Target, a nuclease homologue from Pseudomonadota: MRLAEIDTPESAQPYGSRAKQELSRLVFGKTVSVKVHDTDRYGRKVGRVYTDDTDVNAEMVRLGAAWVYRKYASDQRLYTLEKRARQNRAGLWNLPEAQQVPPWEWRKARR

Starting minibinder: QSPRKYILLDRIRAEDPYSADTFLEVVDIAAKLGDKVKKLGGLKEPVVEVKKVGNYYYLIAILDEEALKELERRLRALQ

Predicted structure:
């Protein structure tokens, strides 16, 4: 599943397993709402995920578990959350700088 | 104040119960089913609720009455 307006590290990418764990922690055992957005250019479905009072996409950014996907992001608060996560070295932002590769760049480097 | 309409899209058995991976797969299915409803109904941003009750995940589209009317109109137009 692809979360709307953000991009999480791939499973094989640095912090990828941790990003999955954070997402699971936010949603596990809860009723969630999936607000369905358009399919991306590769035919993958994208959605905004909420629990009771938590915007899961935004929380992933706040925790440093996702990048804001700038080309399509319309929610300006996501940019603020990413900036704060970078400043606080939250999650992936605490990795060595060379490992802080956006997932869309990681995918381009695949053989 | 449109009343909400709830439409069961699918019910998925979760025999291997509390795997977070299983839940995330169900959410992906919910997004796929929601996209089908979106396209058939010409909807902007439909919502699909995912709720676990017992050993099943229920995937439920939440539509207001206007969205349901539009979906029905488009389905008739396909006949």
């Amino acid at each position: 599943m692809r979360l709307a307006e953000i991009d999480t590290p791939e499973s094989a990418q640095p912090y990828g397993s941790r990003a999955k764990q954070e997402l699971s922690r936010l949603v596990f055992g809860k009723t969630v709402s999936v607000k369905v957005h358009d399919t991306d250019r590769y035919g993958r479905k994208v959605g905004r995920v909420y629990t009771d009072d938590t915007d899961v996409n935004a929380e992933m950014v706040r925790l440093g578990a996702a990048w804001v996907y700038r080309k399509y992001a319309s929610d300006q608060r996501l940019y603020t959350l990413e900036k704060r996560a970078r400043q606080n070295r939250a999650g992936l932002w605490n990795l060595p700088e060379a490992q802080q590769v956006p997932p869309w760049e990681w995918r381009k480097a695949r053989r | 104040q449109s009343p909400r309409k709830y439409i069961l899209l699918d019910r998925i058995r979760a025999e291997d119960p509390y795997s977070a991976d299983t839940f995330l797969e169900v959410v992906d299915i919910a997004a796929k089913l929601g996209d089908k409803v979106k396209k058939l109904g010409g909807l902007k941003e439909p919502v699909v609720e995912v709720k676990k009750v017992g050993n099943y995940y229920y995937l439920i589209a939440i539509l207001d009455e206007e969205a349901l009317k539009e979906l029905e109109r488009r389905l008739r137009a396909l006949q």

The binder's first helix lies against the target helix bearing Lys20, Leu23, Ser24 and Val27. Its second strand pairs, backbone to backbone, with the target strand around Val32, Val34 and Val36.

Every structure and outcome here is computed, and no binding has been measured. Each candidate edits the working design, the best binder so far.

## Candidate 1

Do alanine 20 to aspartate, aspartate 28 to glycine, lysine 32 to tyrosine and valine 48 to serine tend to improve or spoil binding?

Prediction: They spoil it badly. No reliable complex emerges. Previously, binder Ala20 touched target Ser24, binder Asp28 hydrogen-bonded to target Met1, and binder Val48 paired with target Val34. Glycine may weaken the helix and serine the strand.

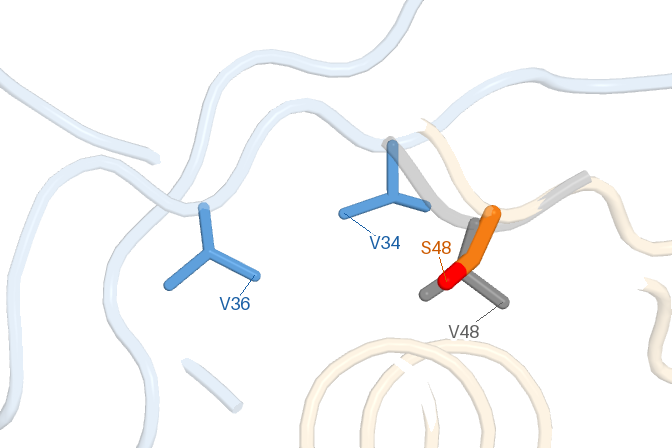
Valine 48 to serine near target Val34 and Val36, with the old side chain gray, the new orange and the target blue. Each close-up shows one of several predicted models, with close polar atoms joined by dashes; the text follows the consensus of the predictions, so the two can differ.

## Candidate 2

Should I expect alanine 20 to isoleucine and glutamate 45 to serine to change binding?

Prediction: Yes, for the better. On the binder's helix, Ile20 keeps target Ser24 and also reaches Lys20, plausibly covering more nonpolar surface. On its strand, Ser45 still touches target Lys35 but gives up glutamate's hydrogen bond to His37. Both edits enter the working design.

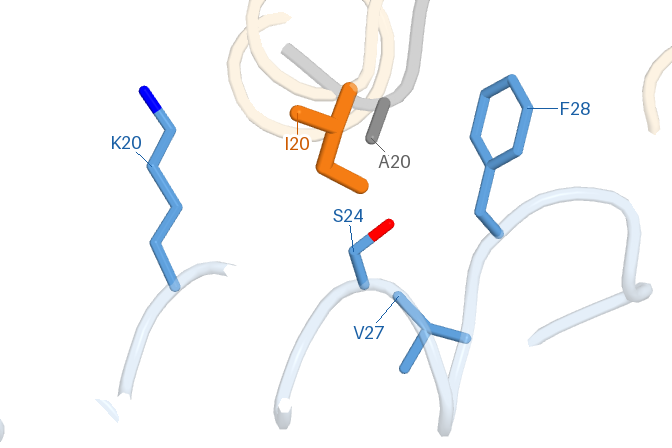
Alanine 20 to isoleucine, with target Lys20, Ser24, Val27 and Phe28.

## Candidate 3

Is binding weaker or stronger after aspartate 28 to glutamate and glycine 34 to aspartate?

Prediction: Much weaker, with no dependable binding arrangement. Binder Asp28 had no stable contact by now, and Gly34 only grazed target Val36. A charged side chain may fit poorly beside that valine.

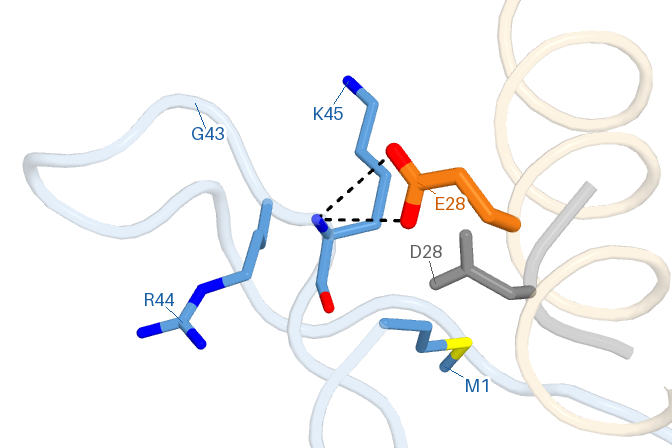
Aspartate 28 to glutamate, with target Met1, Gly43, Arg44 and Lys45.

## Candidate 4

How do lysine 38 to isoleucine and glutamate 49 to glutamine affect affinity?

Prediction: Affinity decreases. Binder Ile38 trades a salt bridge with target Asp38 for contact with Val36, which binder Pro46 stops resting against. Binder position 49 touches target Thr31 either way, so the lost charge pair is the likelier cause.

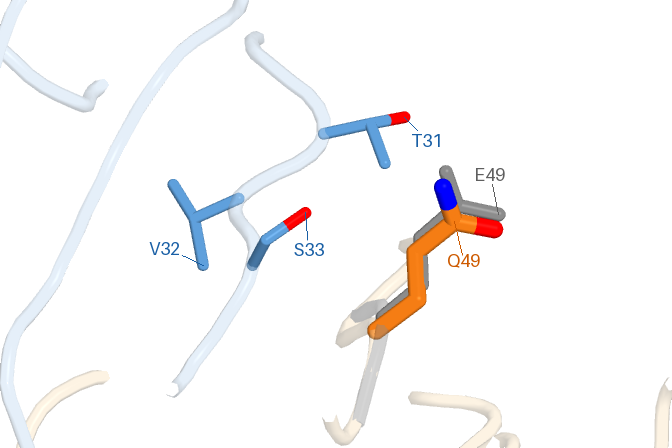
Glutamate 49 to glutamine, with target Thr31, Val32 and Ser33.

## Candidate 5

Do valine 48 to alanine and lysine 51 to methionine help or harm binding?

Prediction: They harm it severely, leaving the binder's placement uncertain. Binder Lys51 only brushed target Thr31, whereas Val48 paired with target Val34. Alanine and serine have the same backbone groups, but valine's branched side chain may better support the strand.

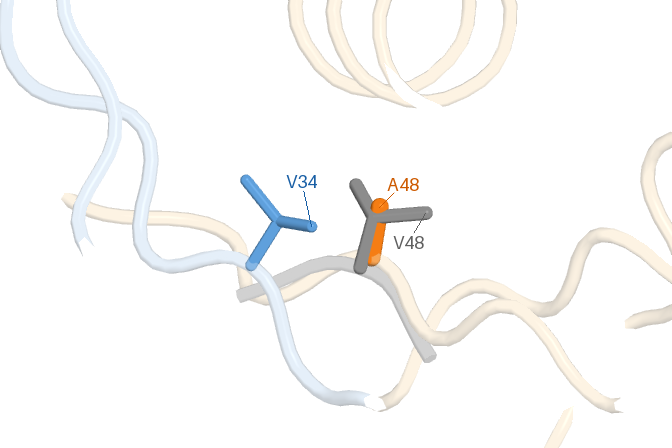
Valine 48 to alanine beside target Val34.

## Candidate 6

Should proline 46 to valine and lysine 51 to threonine leave binding intact or change it?

Prediction: They leave it about the same. Binder Val46 keeps the backbone bond to target Val36 but loses proline's close fit there, while Thr51 gains a hydrogen bond to target Thr31. Gains and losses may cancel, and neither edit is kept.

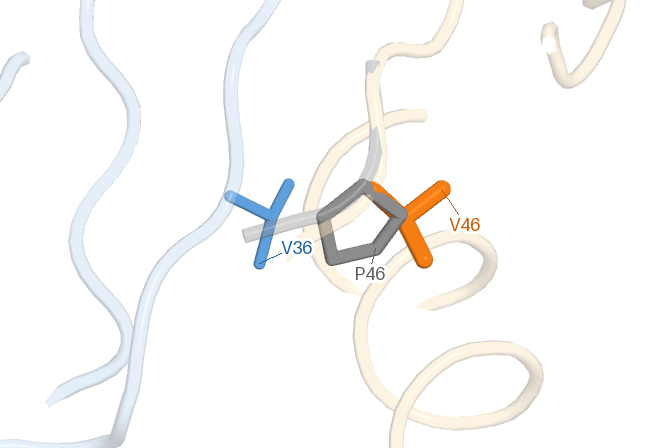
Proline 46 to valine beside target Val36.

## Candidate 7

Is affinity lower or higher after leucine 24 to methionine, lysine 36 to isoleucine, lysine 38 to arginine and proline 46 to valine?

Prediction: Higher. Flexible binder Met24 extends beyond target Leu23 to Met1 and Leu3. Binder Arg38 replaces the salt bridge by lying against target His37 and Asp38, hydrogen-bonding to His37's backbone. Binder Val46 stays paired, and Ile36 makes no lasting contact. Binder Lys44 gains a backbone bond to target Asp38, extending the strand pairing. All four edits carry forward, with credit unresolved.

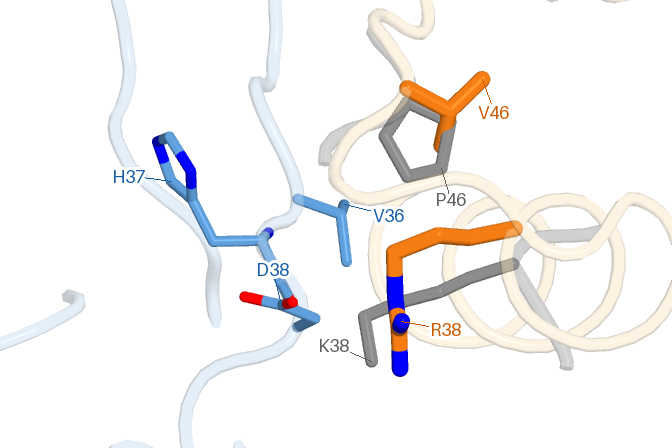
Lysine 38 to arginine and proline 46 to valine, with target Val36, His37 and Asp38.

## Candidate 8

What do isoleucine 20 to valine, aspartate 28 to tyrosine, lysine 39 to leucine and lysine 44 to tyrosine do to affinity?

Prediction: Affinity falls. The shorter binder Val20 loses target Leu23, a possible cause. Binder Tyr28 and Leu39 add no firm contact, while loop residue Tyr44 keeps its backbone bond and adds target His37.

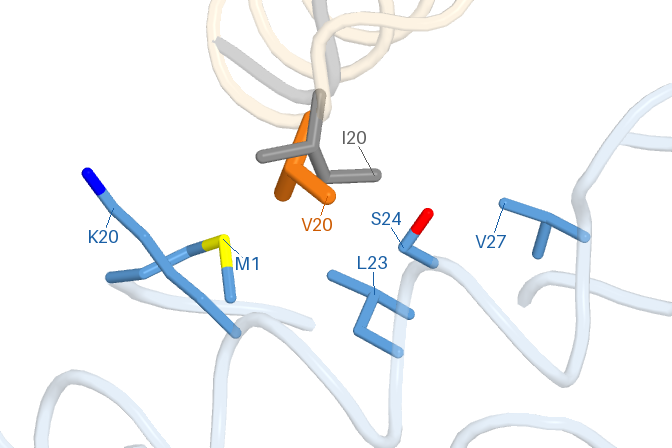
Isoleucine 20 to valine, with target Met1, Lys20, Leu23, Ser24 and Val27.

## Candidate 9

Do phenylalanine 23 to tryptophan and leucine 71 to tyrosine improve or spoil binding?

Prediction: They improve it. Binder Trp23 keeps target Val27 and Val32 and adds Leu23 and Val49, although binder Met24 loses target Leu3. The larger ring probably fills this hydrophobic patch better. Tyr71, on the binder's second helix, has no persistent target contact, but an indirect contribution is possible. Both join the working design.

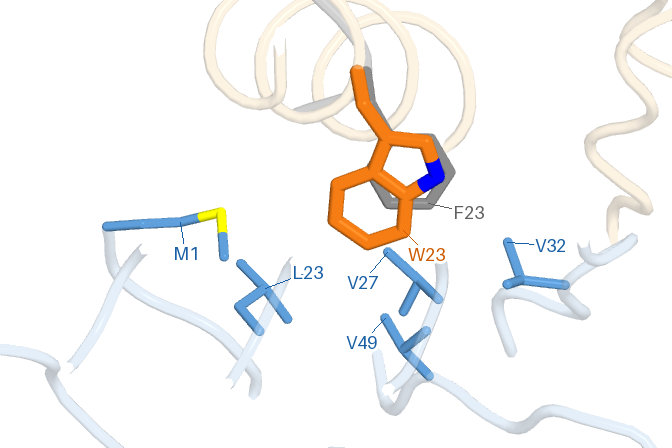
Phenylalanine 23 to tryptophan, with target Met1, Leu23, Val27, Val32 and Val49.

## Candidate 10

Should I expect methionine 24 to phenylalanine and aspartate 35 to serine to alter binding?

Prediction: Yes, for the worse. Binder Phe24 keeps target Met1 and Leu23 and adds Leu3, while position 35 stays marginal. The contacts do not explain the decline.

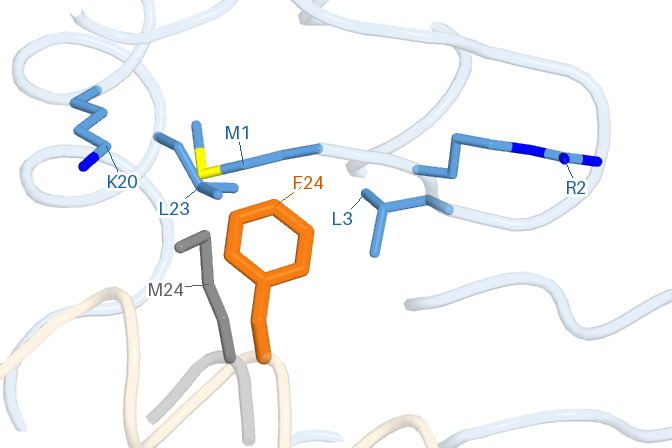
Methionine 24 to phenylalanine, with target Met1, Arg2, Leu3, Lys20 and Leu23.

## Candidate 11

Is binding weaker or stronger after alanine 31 to leucine and valine 46 to tyrosine?

Prediction: Weaker. Binder Leu31 presses against target Val34 and Val36, which alanine only skimmed, and Tyr46 stays paired with target Val36. Salt bridges appear elsewhere, but binder Lys44 loses its backbone bond to target Asp38. Added bulk may displace the end of the pairing.

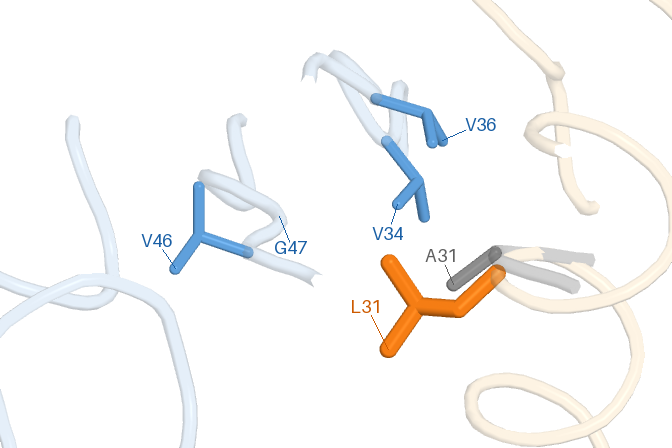
Alanine 31 to leucine, with target Val34, Val36, Val46 and Gly47.

## Candidate 12

How do isoleucine 20 to phenylalanine and alanine 31 to lysine affect affinity?

Prediction: Affinity drops sharply. Binder Phe20 keeps isoleucine's partners, and Lys31 now meets target Val46 and Gly47. However, binder Trp23 loses target Leu23 and Val49, and binder Met24 also loses Leu23. The larger residues may prop the helix away from the hydrophobic patch.

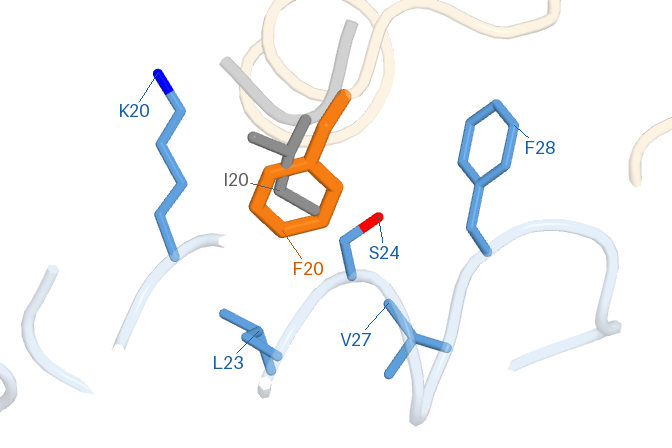
Isoleucine 20 to phenylalanine, with target Lys20, Leu23, Ser24, Val27 and Phe28.

## Candidate 13

Do tyrosine 18 to methionine and lysine 44 to glutamine tend to help or harm binding?

Prediction: They seem to do neither. In the binder's loops, Met18 still rests on target Phe28, and Gln44 keeps the backbone bond to target Asp38. The working design is unchanged.

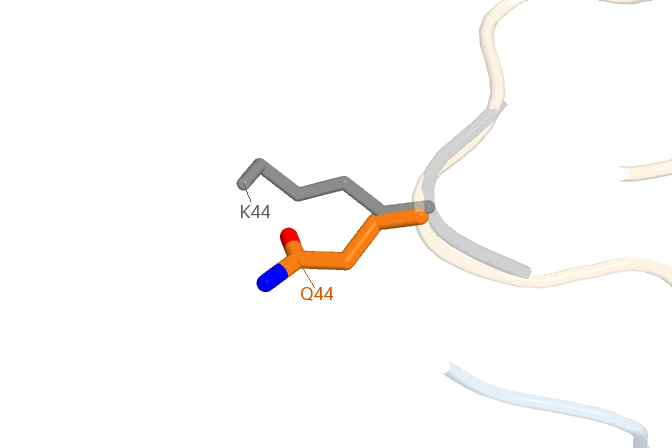
Lysine 44 to glutamine, with no target residue near enough to draw.

## Candidate 14

Should alanine 31 to leucine and valine 50 to histidine preserve binding or change it?

Prediction: They make it far worse, and no convincing complex forms. Binder Val50 both paired with and leaned on target Val32, a nonpolar setting that may not suit histidine. Binder Leu31 may again crowd the interface.

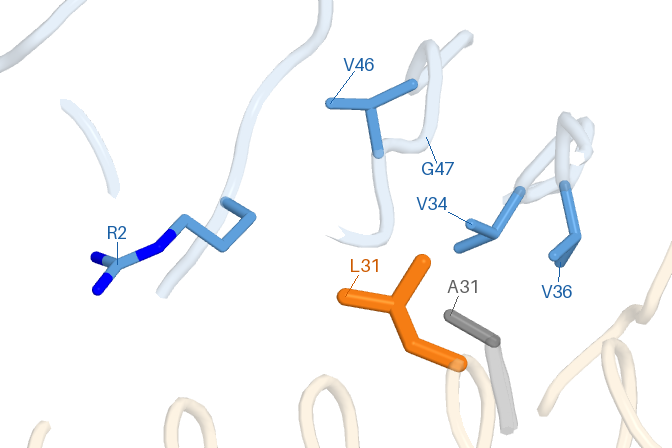
Alanine 31 to leucine, with target Arg2, Val34, Val36, Val46 and Gly47.

## Candidate 15

Is affinity lower or higher after alanine 31 to tryptophan and glycine 34 to tryptophan?

Prediction: Much lower, with no trustworthy placement. Both small binder residues sat on the helix face beside target Val36, where two large rings probably lack room.

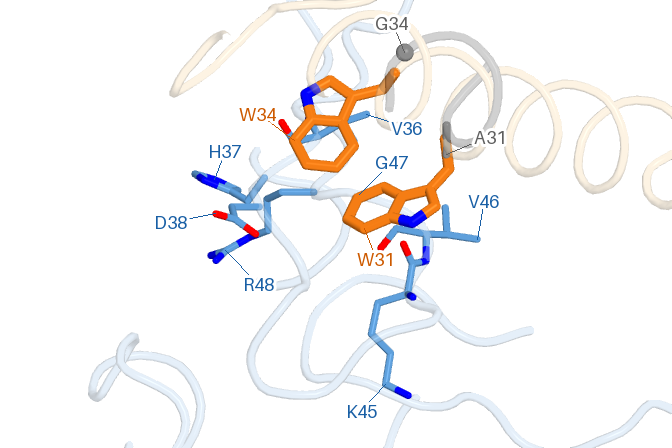
Alanine 31 and glycine 34 to tryptophan, laid onto the earlier pose, with target Val36, His37, Asp38 and Lys45 through Arg48.

## Candidate 16

What do valine 27 to glutamine and serine 45 to threonine do to affinity?

Prediction: Affinity decreases. Binder Gln27 reaches target Leu3 and Val49, where valine made only glancing contacts nearby. Binder Thr45 keeps target His37 and adds Lys35, which binder Val47 loses. Placing an amide among hydrocarbons may cost more than it gains.

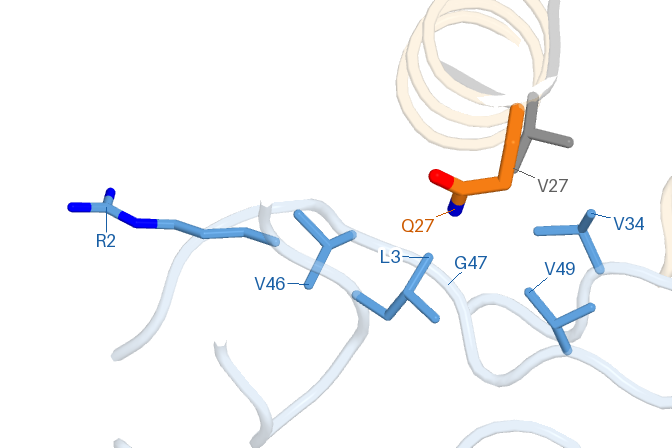
Valine 27 to glutamine, with target Arg2, Leu3, Val34, Val46, Gly47 and Val49.

## Candidate 17

Do tyrosine 18 to leucine, aspartate 21 to alanine, serine 45 to glutamate and glutamate 49 to alanine improve or spoil binding?

Prediction: They spoil it greatly. Binder Ala21 loses the salt bridge to target Lys20, and Ala49 loosens from target Thr31. Binder Leu18 keeps target Phe28, and Glu45 regains its hydrogen bond to target His37. The two alanines are plausible causes, though neither is tested alone.

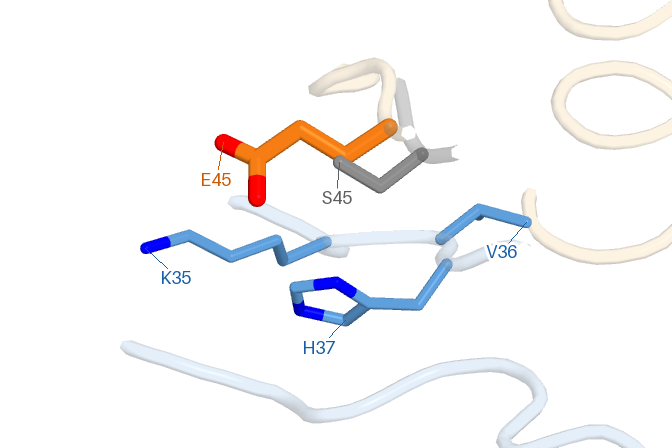
Serine 45 to glutamate, with target Lys35, Val36 and His37.

## Candidate 18

Should I expect valine 27 to phenylalanine, arginine 38 to valine, valine 50 to isoleucine and lysine 51 to methionine to change binding?

Prediction: Yes, much for the worse. Binder Phe27 reaches target Leu3, Leu23, Val32 and Val49, while binder Trp23 loses Leu23 and Val49, suggesting that the rings compete. Binder Val38 loses target His37, Ile50 retains only its backbone bond to target Val32, and Met51 has no stable partner.

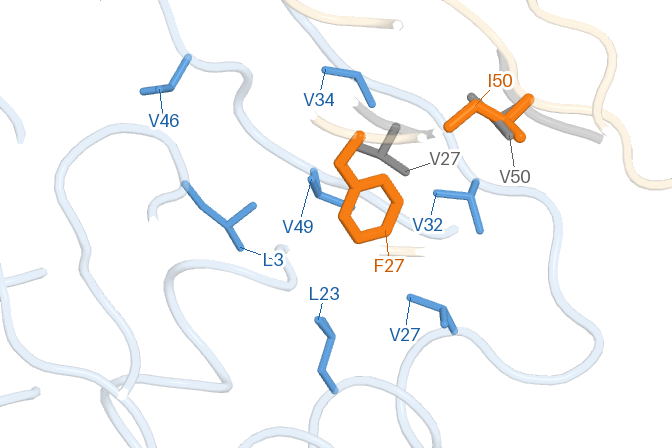
Valine 27 to phenylalanine and valine 50 to isoleucine, with target Leu3, Leu23, Val27, Val32, Val34, Val46 and Val49.

## What the target wants

Candidate 9 is the best design, predicted to bind far better than the start, with a confidently modelled interface.

Final sequence: QSPRKYILLDRIRAEDPYSIDTWMEVVDIAAKLGDIVRKLGGLKSVVVEVKKVGNYYYLIAILDEEALKEYERRLRALQ

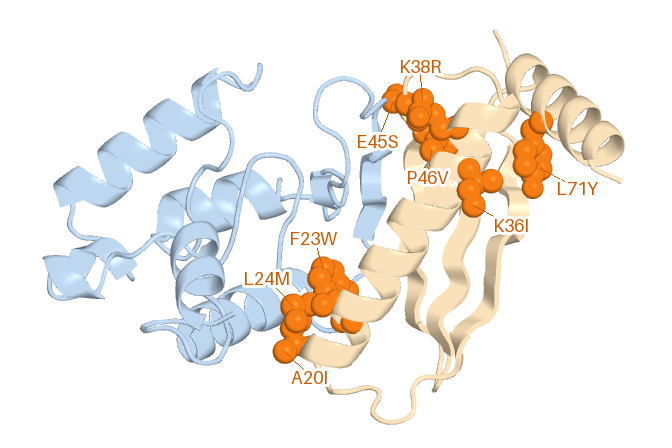
The final complex, target pale blue and binder pale orange, with changed side chains as orange spheres.

Because edits came in groups, individual preferences are inferences. The predictions favor a hydrophobic helix face on the binder: medium-sized Ile20 against the target helix, aromatic Trp23 among target Leu23, Val27, Val32 and Val49, and flexible Met24 beside target Met1 and Leu23. At its edges, they favor acidic binder Asp21 opposite target Lys20, and long, basic binder Arg38 near target His37 and Asp38. Binder position 18 accepts tyrosine or methionine against target Phe28.

They also favor backbone pairing from binder positions 44, 46, 48 and 50, with valine at 48 and 50. The changes to avoid are those that appear to weaken this strand, remove the flanking charges, or put bulky or charged side chains at binder positions 27, 31 and 34, where extra contacts can accompany weaker predicted binding.